User: A single tryptophan, set in a helix, stands out at this site on the core-binding (CB) domain-containing protein from Paenibacillus. How does a nanobody fit around it?

The target sequence is MMFEKFLNHLQQLGKADKTIQNYVASWNAFEKWMRVADPLVTDACYATQKDISDYKRYMLKSGCLNGSPAKPSTMQFRFVQLNAIFRFFC

The starting nanobody is QVQLVESGGGLVQAGGSLRLSCAASGSLFEFIGIGWYRQAPGKQRELVAAINKRGSAGYADSVKGRFTLSRDNAKNTVYLQMNSLKPEDTAVYYCNVGGPTGYWGQGTQVTVSS

Computed backbone of the complex, before any changes:
């Protein structure tokens, strides 16, 4: 719901499709992690700053349940995008 | 990868108690929540209780007040304390990470006799 409003905002700004797809990927990865971290979560848009900080620590240490730590460039890219998303929500 | 191992199942009389354990692999435990599901013969697997990474837990109505989840991060283990057991609690109990499409343990049998 809130994330769809963000995507509409990016479309109205004329952002390229690739840029929009990258935001979708970053949001989906965060949303998946939120459900792993909290099986009872209803919506990732209600994540706190502690949740976001824990997600960063998780990615640095292991990346995901399947394996490898995230590369530094992936980390930078995803957190720039995640910050932009949450800034829009405010 | 996360690996999950359940233990503590067995045969118990109605009104009795059991404590199930779910041991999780590795250094990722501090970031994960654990769900307990159960499946009785001929029935669908159902969520019984879940605990998030910070230790906050929720319960299905059928077990509220009787079952208690806790976690011990030093041992990478979640415990399901089951009190006042009923024959209807008879099932294979599974621990899980990440919901139905995530990772499952092999299960532990709980049998409650009348």
């Amino acid at each position: 719901m809130m994330f769809e409003k963000f995507l509409n905002h990016l479309q109205q700004l004329g952002k390229a499709d690739k840029t929009i797809q990258n935001y979708v990927a970053s949001w989906n990865a965060f949303e998946k992690w939120m459900r792993v971290a909290d099986p009872l979560v209803t919506d990732a848009c209600y994540a706190t700053q502690k949740d976001i900080s824990d997600y960063k620590r998780y990615m640095l240490k292991s990346g995901c349940l399947n394996g490898s730590p995230a590369k530094p460039s992936t980390m930078q890219f995803r957190f720039v995008q995640l910050n932009a998303i949450f800034r829009f929500f405010c | 990868q996360v690996q999950l191992v359940e233990s503590g199942g067995g045969l118990v009389q109605a009104g009795g108690s059991l404590r199930l354990s779910c041991a999780a692999s590795g250094s990722l435990f501090e970031f994960i929540g654990i769900g307990w599901y159960r499946q009785a013969p001929g029935k669908q697997r159902e969520l019984v209780a879940a605990i998030n990474k910070r230790g906050s837990a929720g319960y299905a109505d059928s077990v509220k007040g009787r079952f208690t989840l806790s976690r011990d991060n030093a041992k990478n283990t979640v415990y399901l304390q089951m009190n006042s057991l009923k024959p209807e609690d008879t099932a294979v109990y599974y621990c899980n990470v990440g919901g139905p499409t995530g990772y499952w343990g092999q299960g532990t049998q709980v049998t409650v006799s009348s």

Advisor: All structures and outcomes here are computational predictions, and none comes from a binding assay. Numbering runs sequentially along each chain, without an antibody scheme.

The tryptophan is the target's Trp33. Binder Lys53, in CDR2, lies against it and forms salt bridges with the target's Asp51 and Asp54. CDR1 covers the target's Arg57, Tyr58 and Lys61, while CDR3 reaches its Leu65. Each mutant is compared with the reference, the best design so far, beginning with this one.

User: What happens with Gly33→Asp and Ala50→Leu in the binder?

Advisor: The mutant underperforms in silico. In the reference, CDR1's Gly33 makes a backbone hydrogen bond with the target's Val36, and CDR2's Ala50 rests on its Pro39 and Leu40. The mutant has no reliable pose. Both replacements add bulk, so crowding is plausible, though neither is tested alone here.

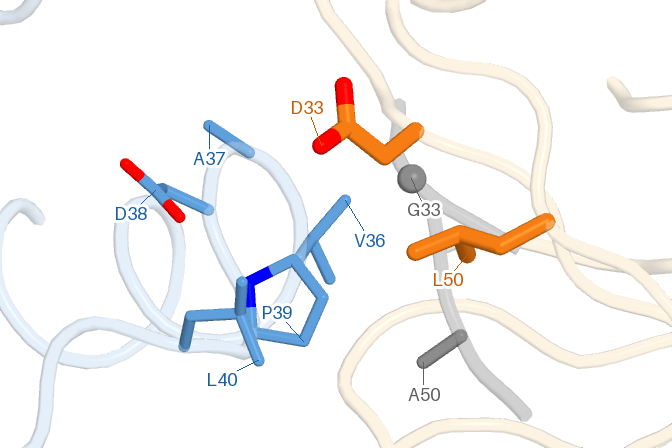
Gly33→Asp and Ala50→Leu near target Val36, Pro39 and Leu40, with old side chains gray, new ones orange and target residues blue. Here and below, any dashes link polar atoms that lie close in one sampled model; the description keeps to bonds found in a majority of the models.

User: What about Gly33→Val with Ala50→Phe?

Advisor: This pair is predicted to be harmful. No dependable pose replaces the original contacts with the target's Val36, Pro39 and Leu40. Both new side chains are nonpolar, which suggests that the difficulty is space more than charge.

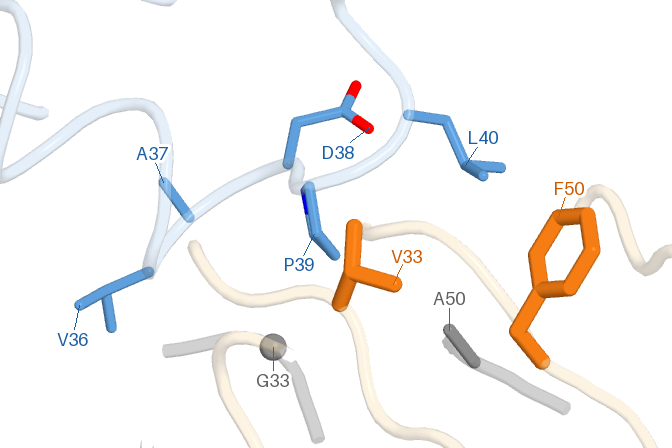
Gly33→Val and Ala50→Phe beside the target stretch from Val36 to Leu40.

User: How does Gly58→Met fare?

Advisor: It is predicted to be harmless, with no real gain. This CDR2 glycine only grazes the target's Leu40, whereas methionine settles against it. Binder Asn52 and Arg54 gain polar contacts with the target's Asp38, but binder Ala50 loses Leu40, so the changes may cancel. The reference keeps glycine.

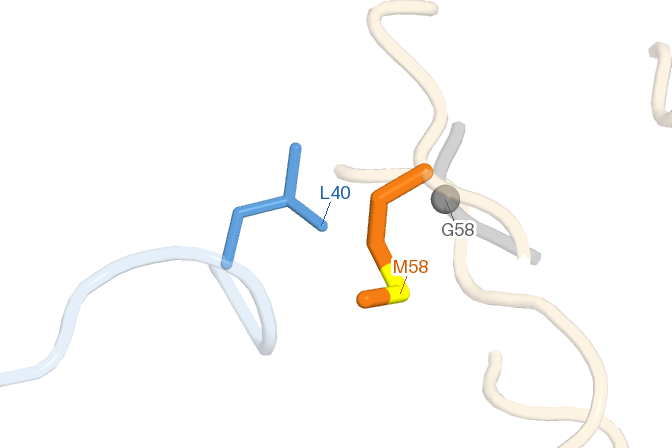
Gly58→Met next to target Leu40.

User: And Leu28→Phe with Phe31→Pro?

Advisor: Together they are predicted to be damaging. In CDR1, Leu28 lies on the target's Tyr58 and Ser62, and Phe31 on its Arg57, Tyr58 and Lys61. The mutant cannot be placed confidently. Proline removes an aromatic face and constrains the backbone, a possible cause, though the larger residue at 28 may also contribute.

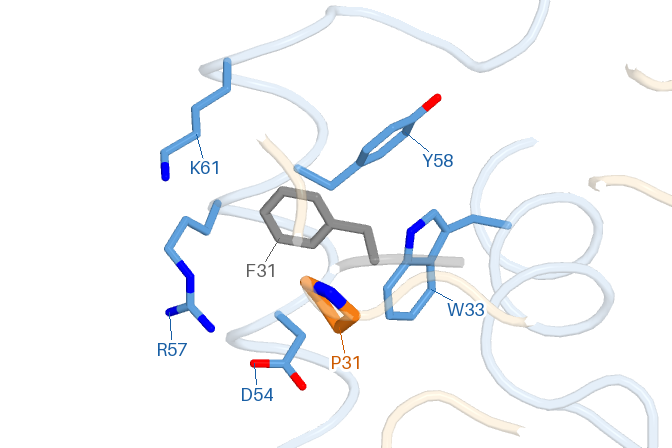
Phe31→Pro with target Arg57, Tyr58 and Lys61.

User: What do Ser27→Asn and Gly33→Ala do?

Advisor: This mutant underperforms in silico, so the starting design remains the reference. CDR1's Ser27 only brushes the target's Lys61, while Gly33 bonds to its Val36 backbone. No trustworthy pose emerges afterward. The glycine's closer involvement makes it the likelier cause, but the pair cannot establish that.

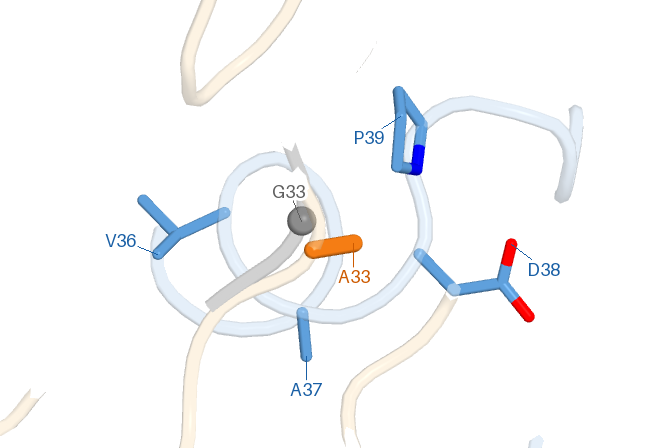
Gly33→Ala beside target Val36, Ala37, Asp38 and Pro39.

User: How about Ser27→Leu with Ser56→Arg?

Advisor: The mutant outperforms the reference in silico and takes its place. Leu27 has no lasting contact. In CDR2, Ser56 has none either, but arginine reaches the target's Leu40, and its positive charge may suit the nearby Asp38. Binder Asn52 gains a hydrogen bond to that aspartate, and Leu28 gains contact with the target's Lys61, while framework Gln1 loses its backbone bond to the target's Leu65. Arginine offers the easier explanation, but both replacements go forward without separate credit.

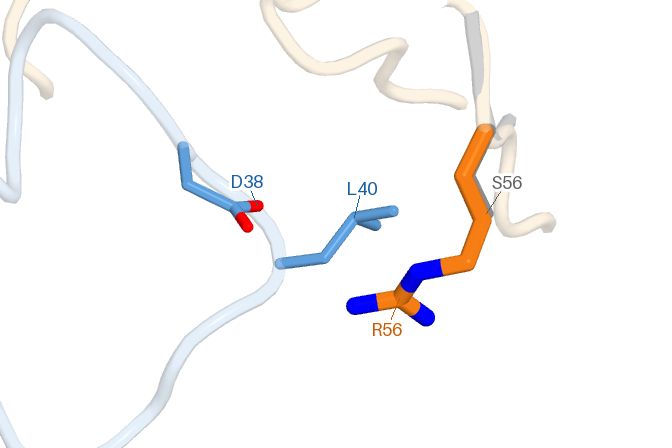
Ser56→Arg with target Asp38 and Leu40.

User: What is the effect of Ile34→Val?

Advisor: It is predicted to be tolerated, leaving the reference unchanged. Either side chain at this CDR1 position only skims the target's Pro39, which may be why trimming one carbon matters little. Binder Val97 loses contact with the target's Val36 at no evident cost.

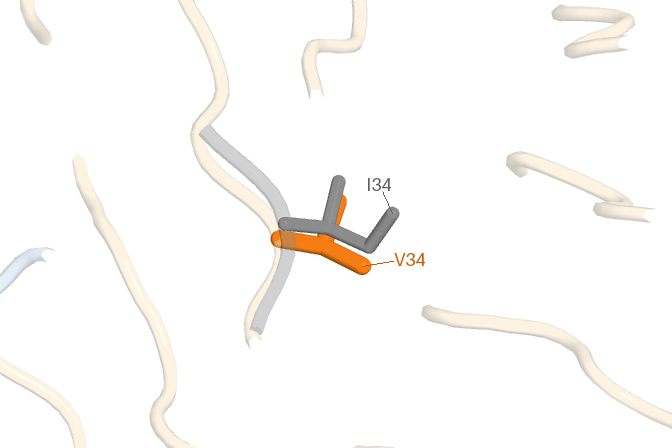
Ile34→Val, with no target residue close enough to be drawn.

User: And Glu30→Val with Arg56→Gly?

Advisor: The combination is predicted to be harmful. In the reference, CDR1's Glu30 forms a salt bridge with the target's Lys61, and Arg56 lies on its Leu40. The mutant's pose is uncertain. Valine cannot pair with a charge and glycine has no reach, so either loss could be responsible.

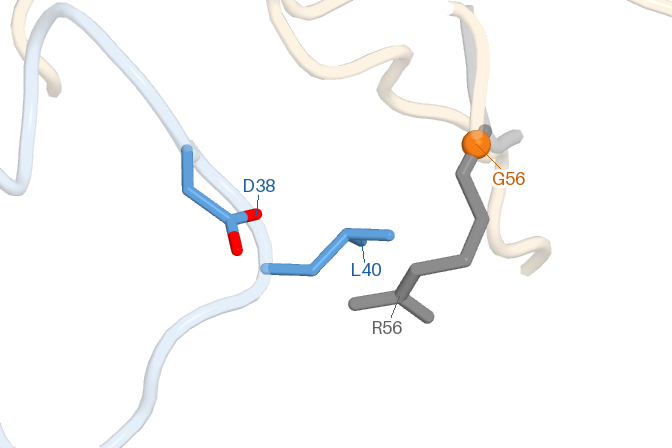
Arg56→Gly near target Asp38 and Leu40.

User: What comes of Leu27→His and Lys53→Ser?

Advisor: They are predicted to be advantageous, and the mutant becomes the reference. His27 rests on the target's Leu65, where leucine has no steady partner. Ser53 keeps the backbone hydrogen bond to the target's Ala37 but gives up lysine's packing on Trp33, Ala37 and Asp54, along with both salt bridges. Binder Val97 also loses the target's Val36. The contacts do not readily explain the gain, but lysine's charge appears dispensable.

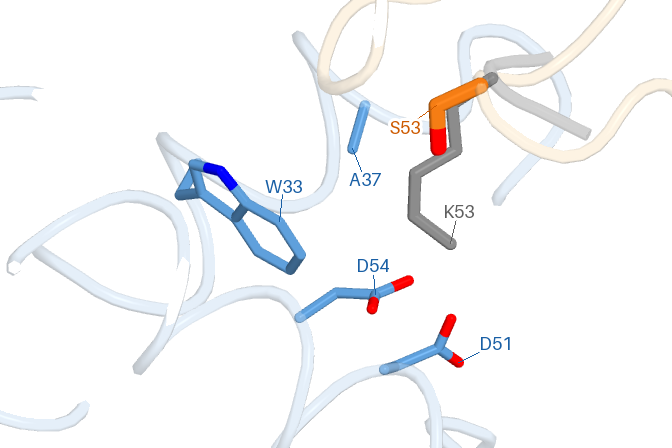
Lys53→Ser among target Trp33, Ala37, Asp51 and Asp54.

User: What about Ile32→Ala with Asn52→Ile?

Advisor: This mutant underperforms in silico by a wide margin. CDR1's Ile32 normally covers the target's Val36, and CDR2's Asn52 lies against its Asp38 and hydrogen-bonds to it. No credible pose remains. Alanine offers less nonpolar surface and isoleucine's side chain cannot hydrogen-bond, so both may contribute.

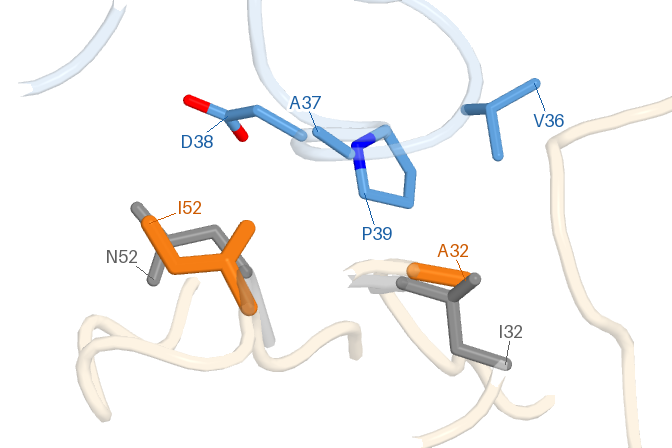
Asn52→Ile and Ile32→Ala near target Val36 and Asp38.

User: How does Gly33→Val do alone?

Advisor: It is predicted to be severely damaging, and the model finds no convincing pose. This single replacement isolates the glycine. Its backbone bond with the target's Val36 brings the chains close together, probably too close for a branched side chain.

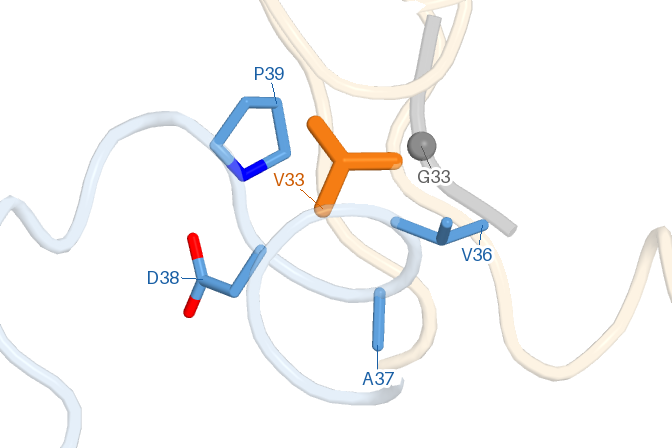
Gly33→Val alongside target Val36, Ala37, Asp38 and Pro39.

User: And His27→Tyr with Gly98→Ile?

Advisor: The pair is predicted to be very harmful. His27 contacts the target's Leu65, while CDR3's Gly98 lightly touches its Arg35 and Val36. The mutant has no settled placement. Isoleucine might crowd that helix or reshape CDR3, but an effect of tyrosine cannot be excluded.

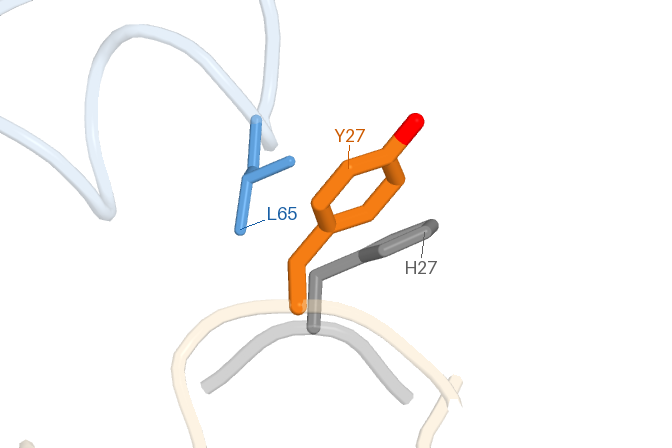
His27→Tyr next to target Leu65.

User: What follows from Leu28→Tyr and Asn52→Leu?

Advisor: The mutant underperforms badly in silico and lacks a reliable pose. In the reference, Leu28 nestles among the target's Tyr58, Lys61, Ser62 and Leu65, where a ring may fit poorly. Leucine at 52 also cannot supply asparagine's hydrogen bond to the target's Asp38. Their effects are not separated.

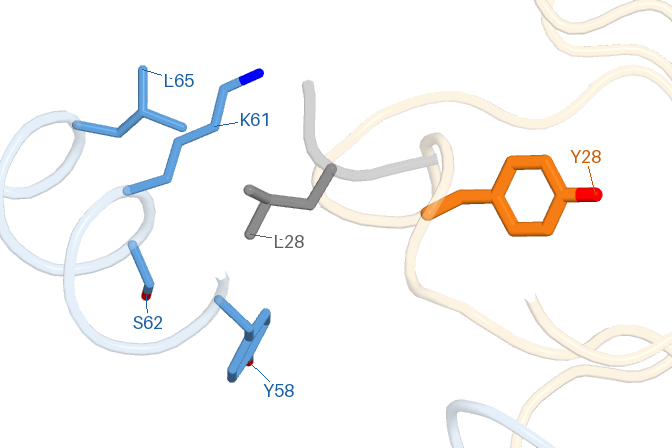
Leu28→Tyr, laid onto the earlier design's pose, with target Tyr58, Lys61, Ser62 and Leu65.

User: What if Leu28→Tyr comes with Glu30→Trp?

Advisor: That is predicted to be highly damaging. Besides altering leucine's four-residue contact, it removes the carboxylate that bridges the target's Arg57 and Lys61. The resulting pose is unresolved. Every mutant with a ring at 28 fares poorly, though each carries a second replacement.

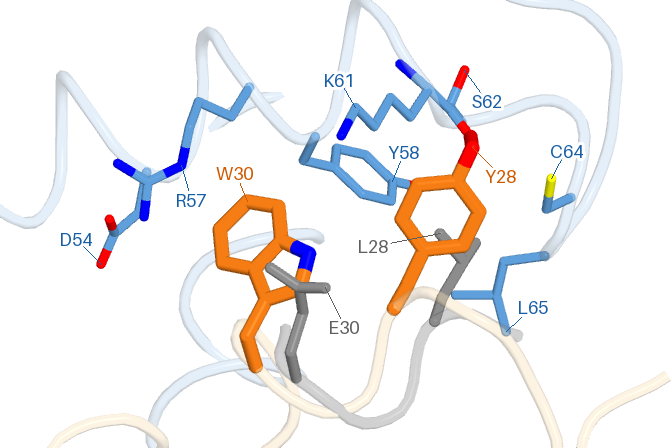
Leu28→Tyr and Glu30→Trp facing target Arg57, Tyr58, Lys61 and Leu65.

User: How does Gly33→Ala do by itself?

Advisor: It underperforms sharply in silico. One added methyl group leaves no dependable pose in place of the backbone pairing with the target's Val36. Since alanine, valine and aspartate all appear only in poorer mutants, the position probably needs glycine's small size or its backbone freedom.

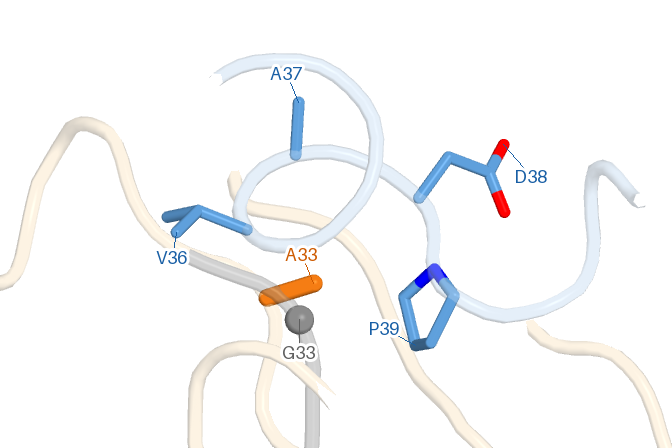
Gly33→Ala with the target segment from Val36 to Pro39.

User: And Ala57→Val?

Advisor: The replacement is predicted to be harmless but brings no advantage, so the reference keeps alanine. Both residues make only glancing contact with the target's Leu40, suggesting that this CDR2 position is peripheral. Binder Arg56, whose packing on Leu40 comes and goes between models, makes that contact here.

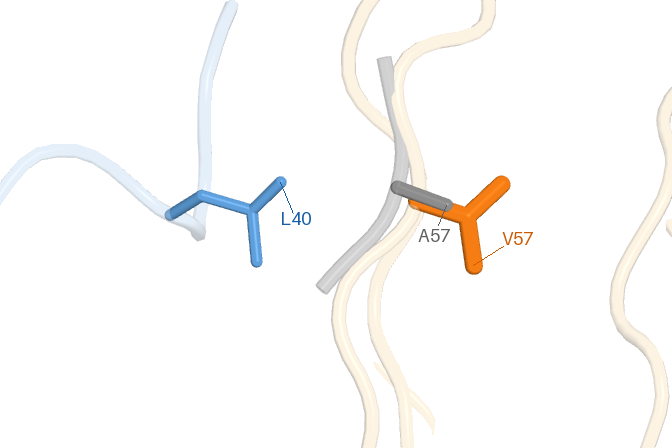
Ala57→Val near target Leu40.

User: What does His27→Ser do?

Advisor: It is predicted to be tolerated, about level with the reference, which retains histidine. Packing on the target's Leu65 gives way to a backbone hydrogen bond with its Lys61, and binder Glu30 loses its salt bridge to that lysine. Histidine therefore seems inessential, hinting that serine at 53 contributes to the earlier paired gain.

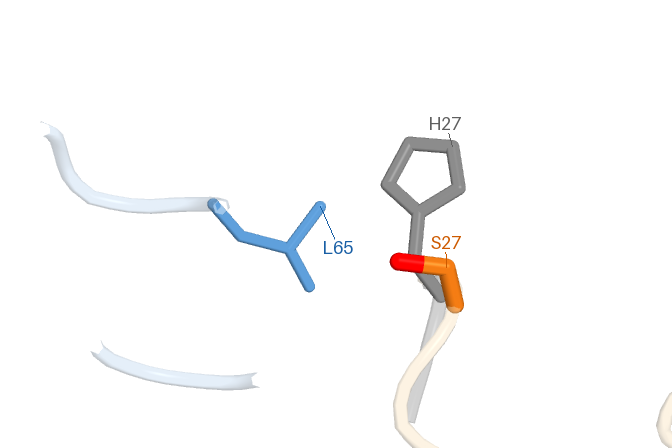
His27→Ser beside target Leu65.

User: What about Ser53→Tyr?

Advisor: Tyrosine is predicted to be helpful, and this mutant becomes the reference. It keeps serine's backbone bond to the target's Ala37, adds packing on Trp33, Ala37 and Asp54, and hydrogen-bonds to Asp51 and Asp54. Binder Arg56 also contacts the target's Leu40, while Phe31 loses the target's Lys61 and Arg54 loses its salt bridge to Asp54.

With only one replacement, the credit belongs to tyrosine. Its ring seems to suit the tryptophan while its hydroxyl serves the acids. Lysine reaches the same residues, but perhaps pays more for restraining and partly burying a flexible, charged chain.

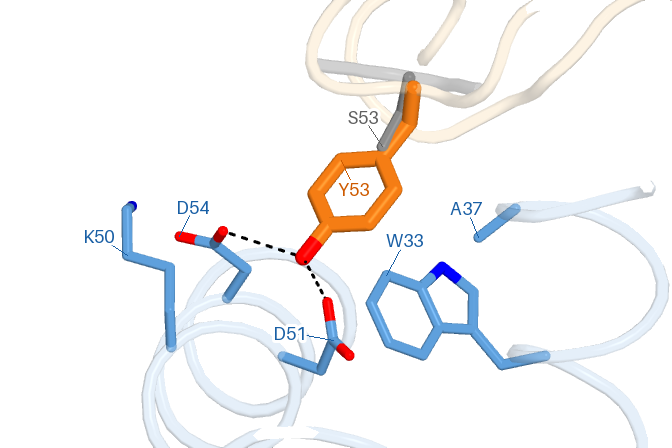
Ser53→Tyr with target Trp33, Ala37, Asp51 and Asp54.

User: Which design is best overall?

Advisor: The Tyr53 mutant, which carries Ser27→His, Lys53→Tyr and Ser56→Arg relative to the start. It far outperforms the starting nanobody in silico, although its modelled interface is only moderately confident.

Its sequence is QVQLVESGGGLVQAGGSLRLSCAASGHLFEFIGIGWYRQAPGKQRELVAAINYRGRAGYADSVKGRFTLSRDNAKNTVYLQMNSLKPEDTAVYYCNVGGPTGYWGQGTQVTVSS

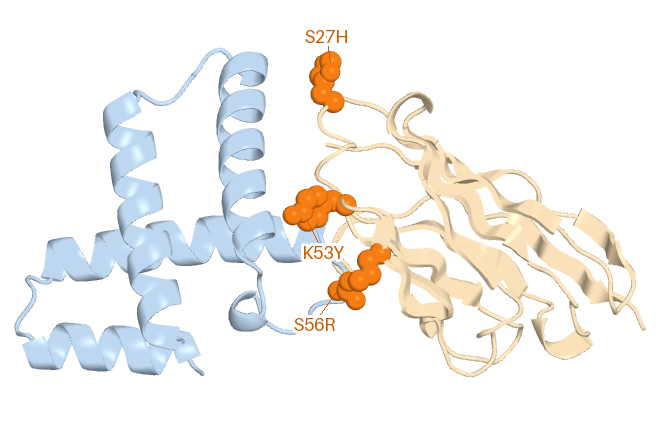
The final complex, with the target pale blue, the binder pale orange and side chains that differ from the start as orange spheres.

User: What does this target want from a binder?

Advisor: The clearest predicted preferences are glycine at binder position 33, pairing with the backbone of the target's Val36 and Ala37, and tyrosine at 53, joining its Trp33 to its Asp51 and Asp54.

Around these, the predictions favor complementary polar groups: binder Glu30 for the target's Arg57 and Lys61, Arg54 for its Asp51, and Asn52 and Arg56 for its Asp38. They also favor retaining nonpolar contacts, with binder Leu28 and Phe31 on the target's Tyr58, Ile32 on its Val36, and a small Ala50 on its Pro39 and Leu40. That support comes from contacts and paired replacements, so it is less certain. Binder positions 27, 34, 57 and 58 accept some variation.

Above all, the predictions argue against a side chain at binder position 33. More tentatively, they discourage rings at 28, proline at 31, bulk at 50 or 98, and nonpolar replacements at 30 or 52.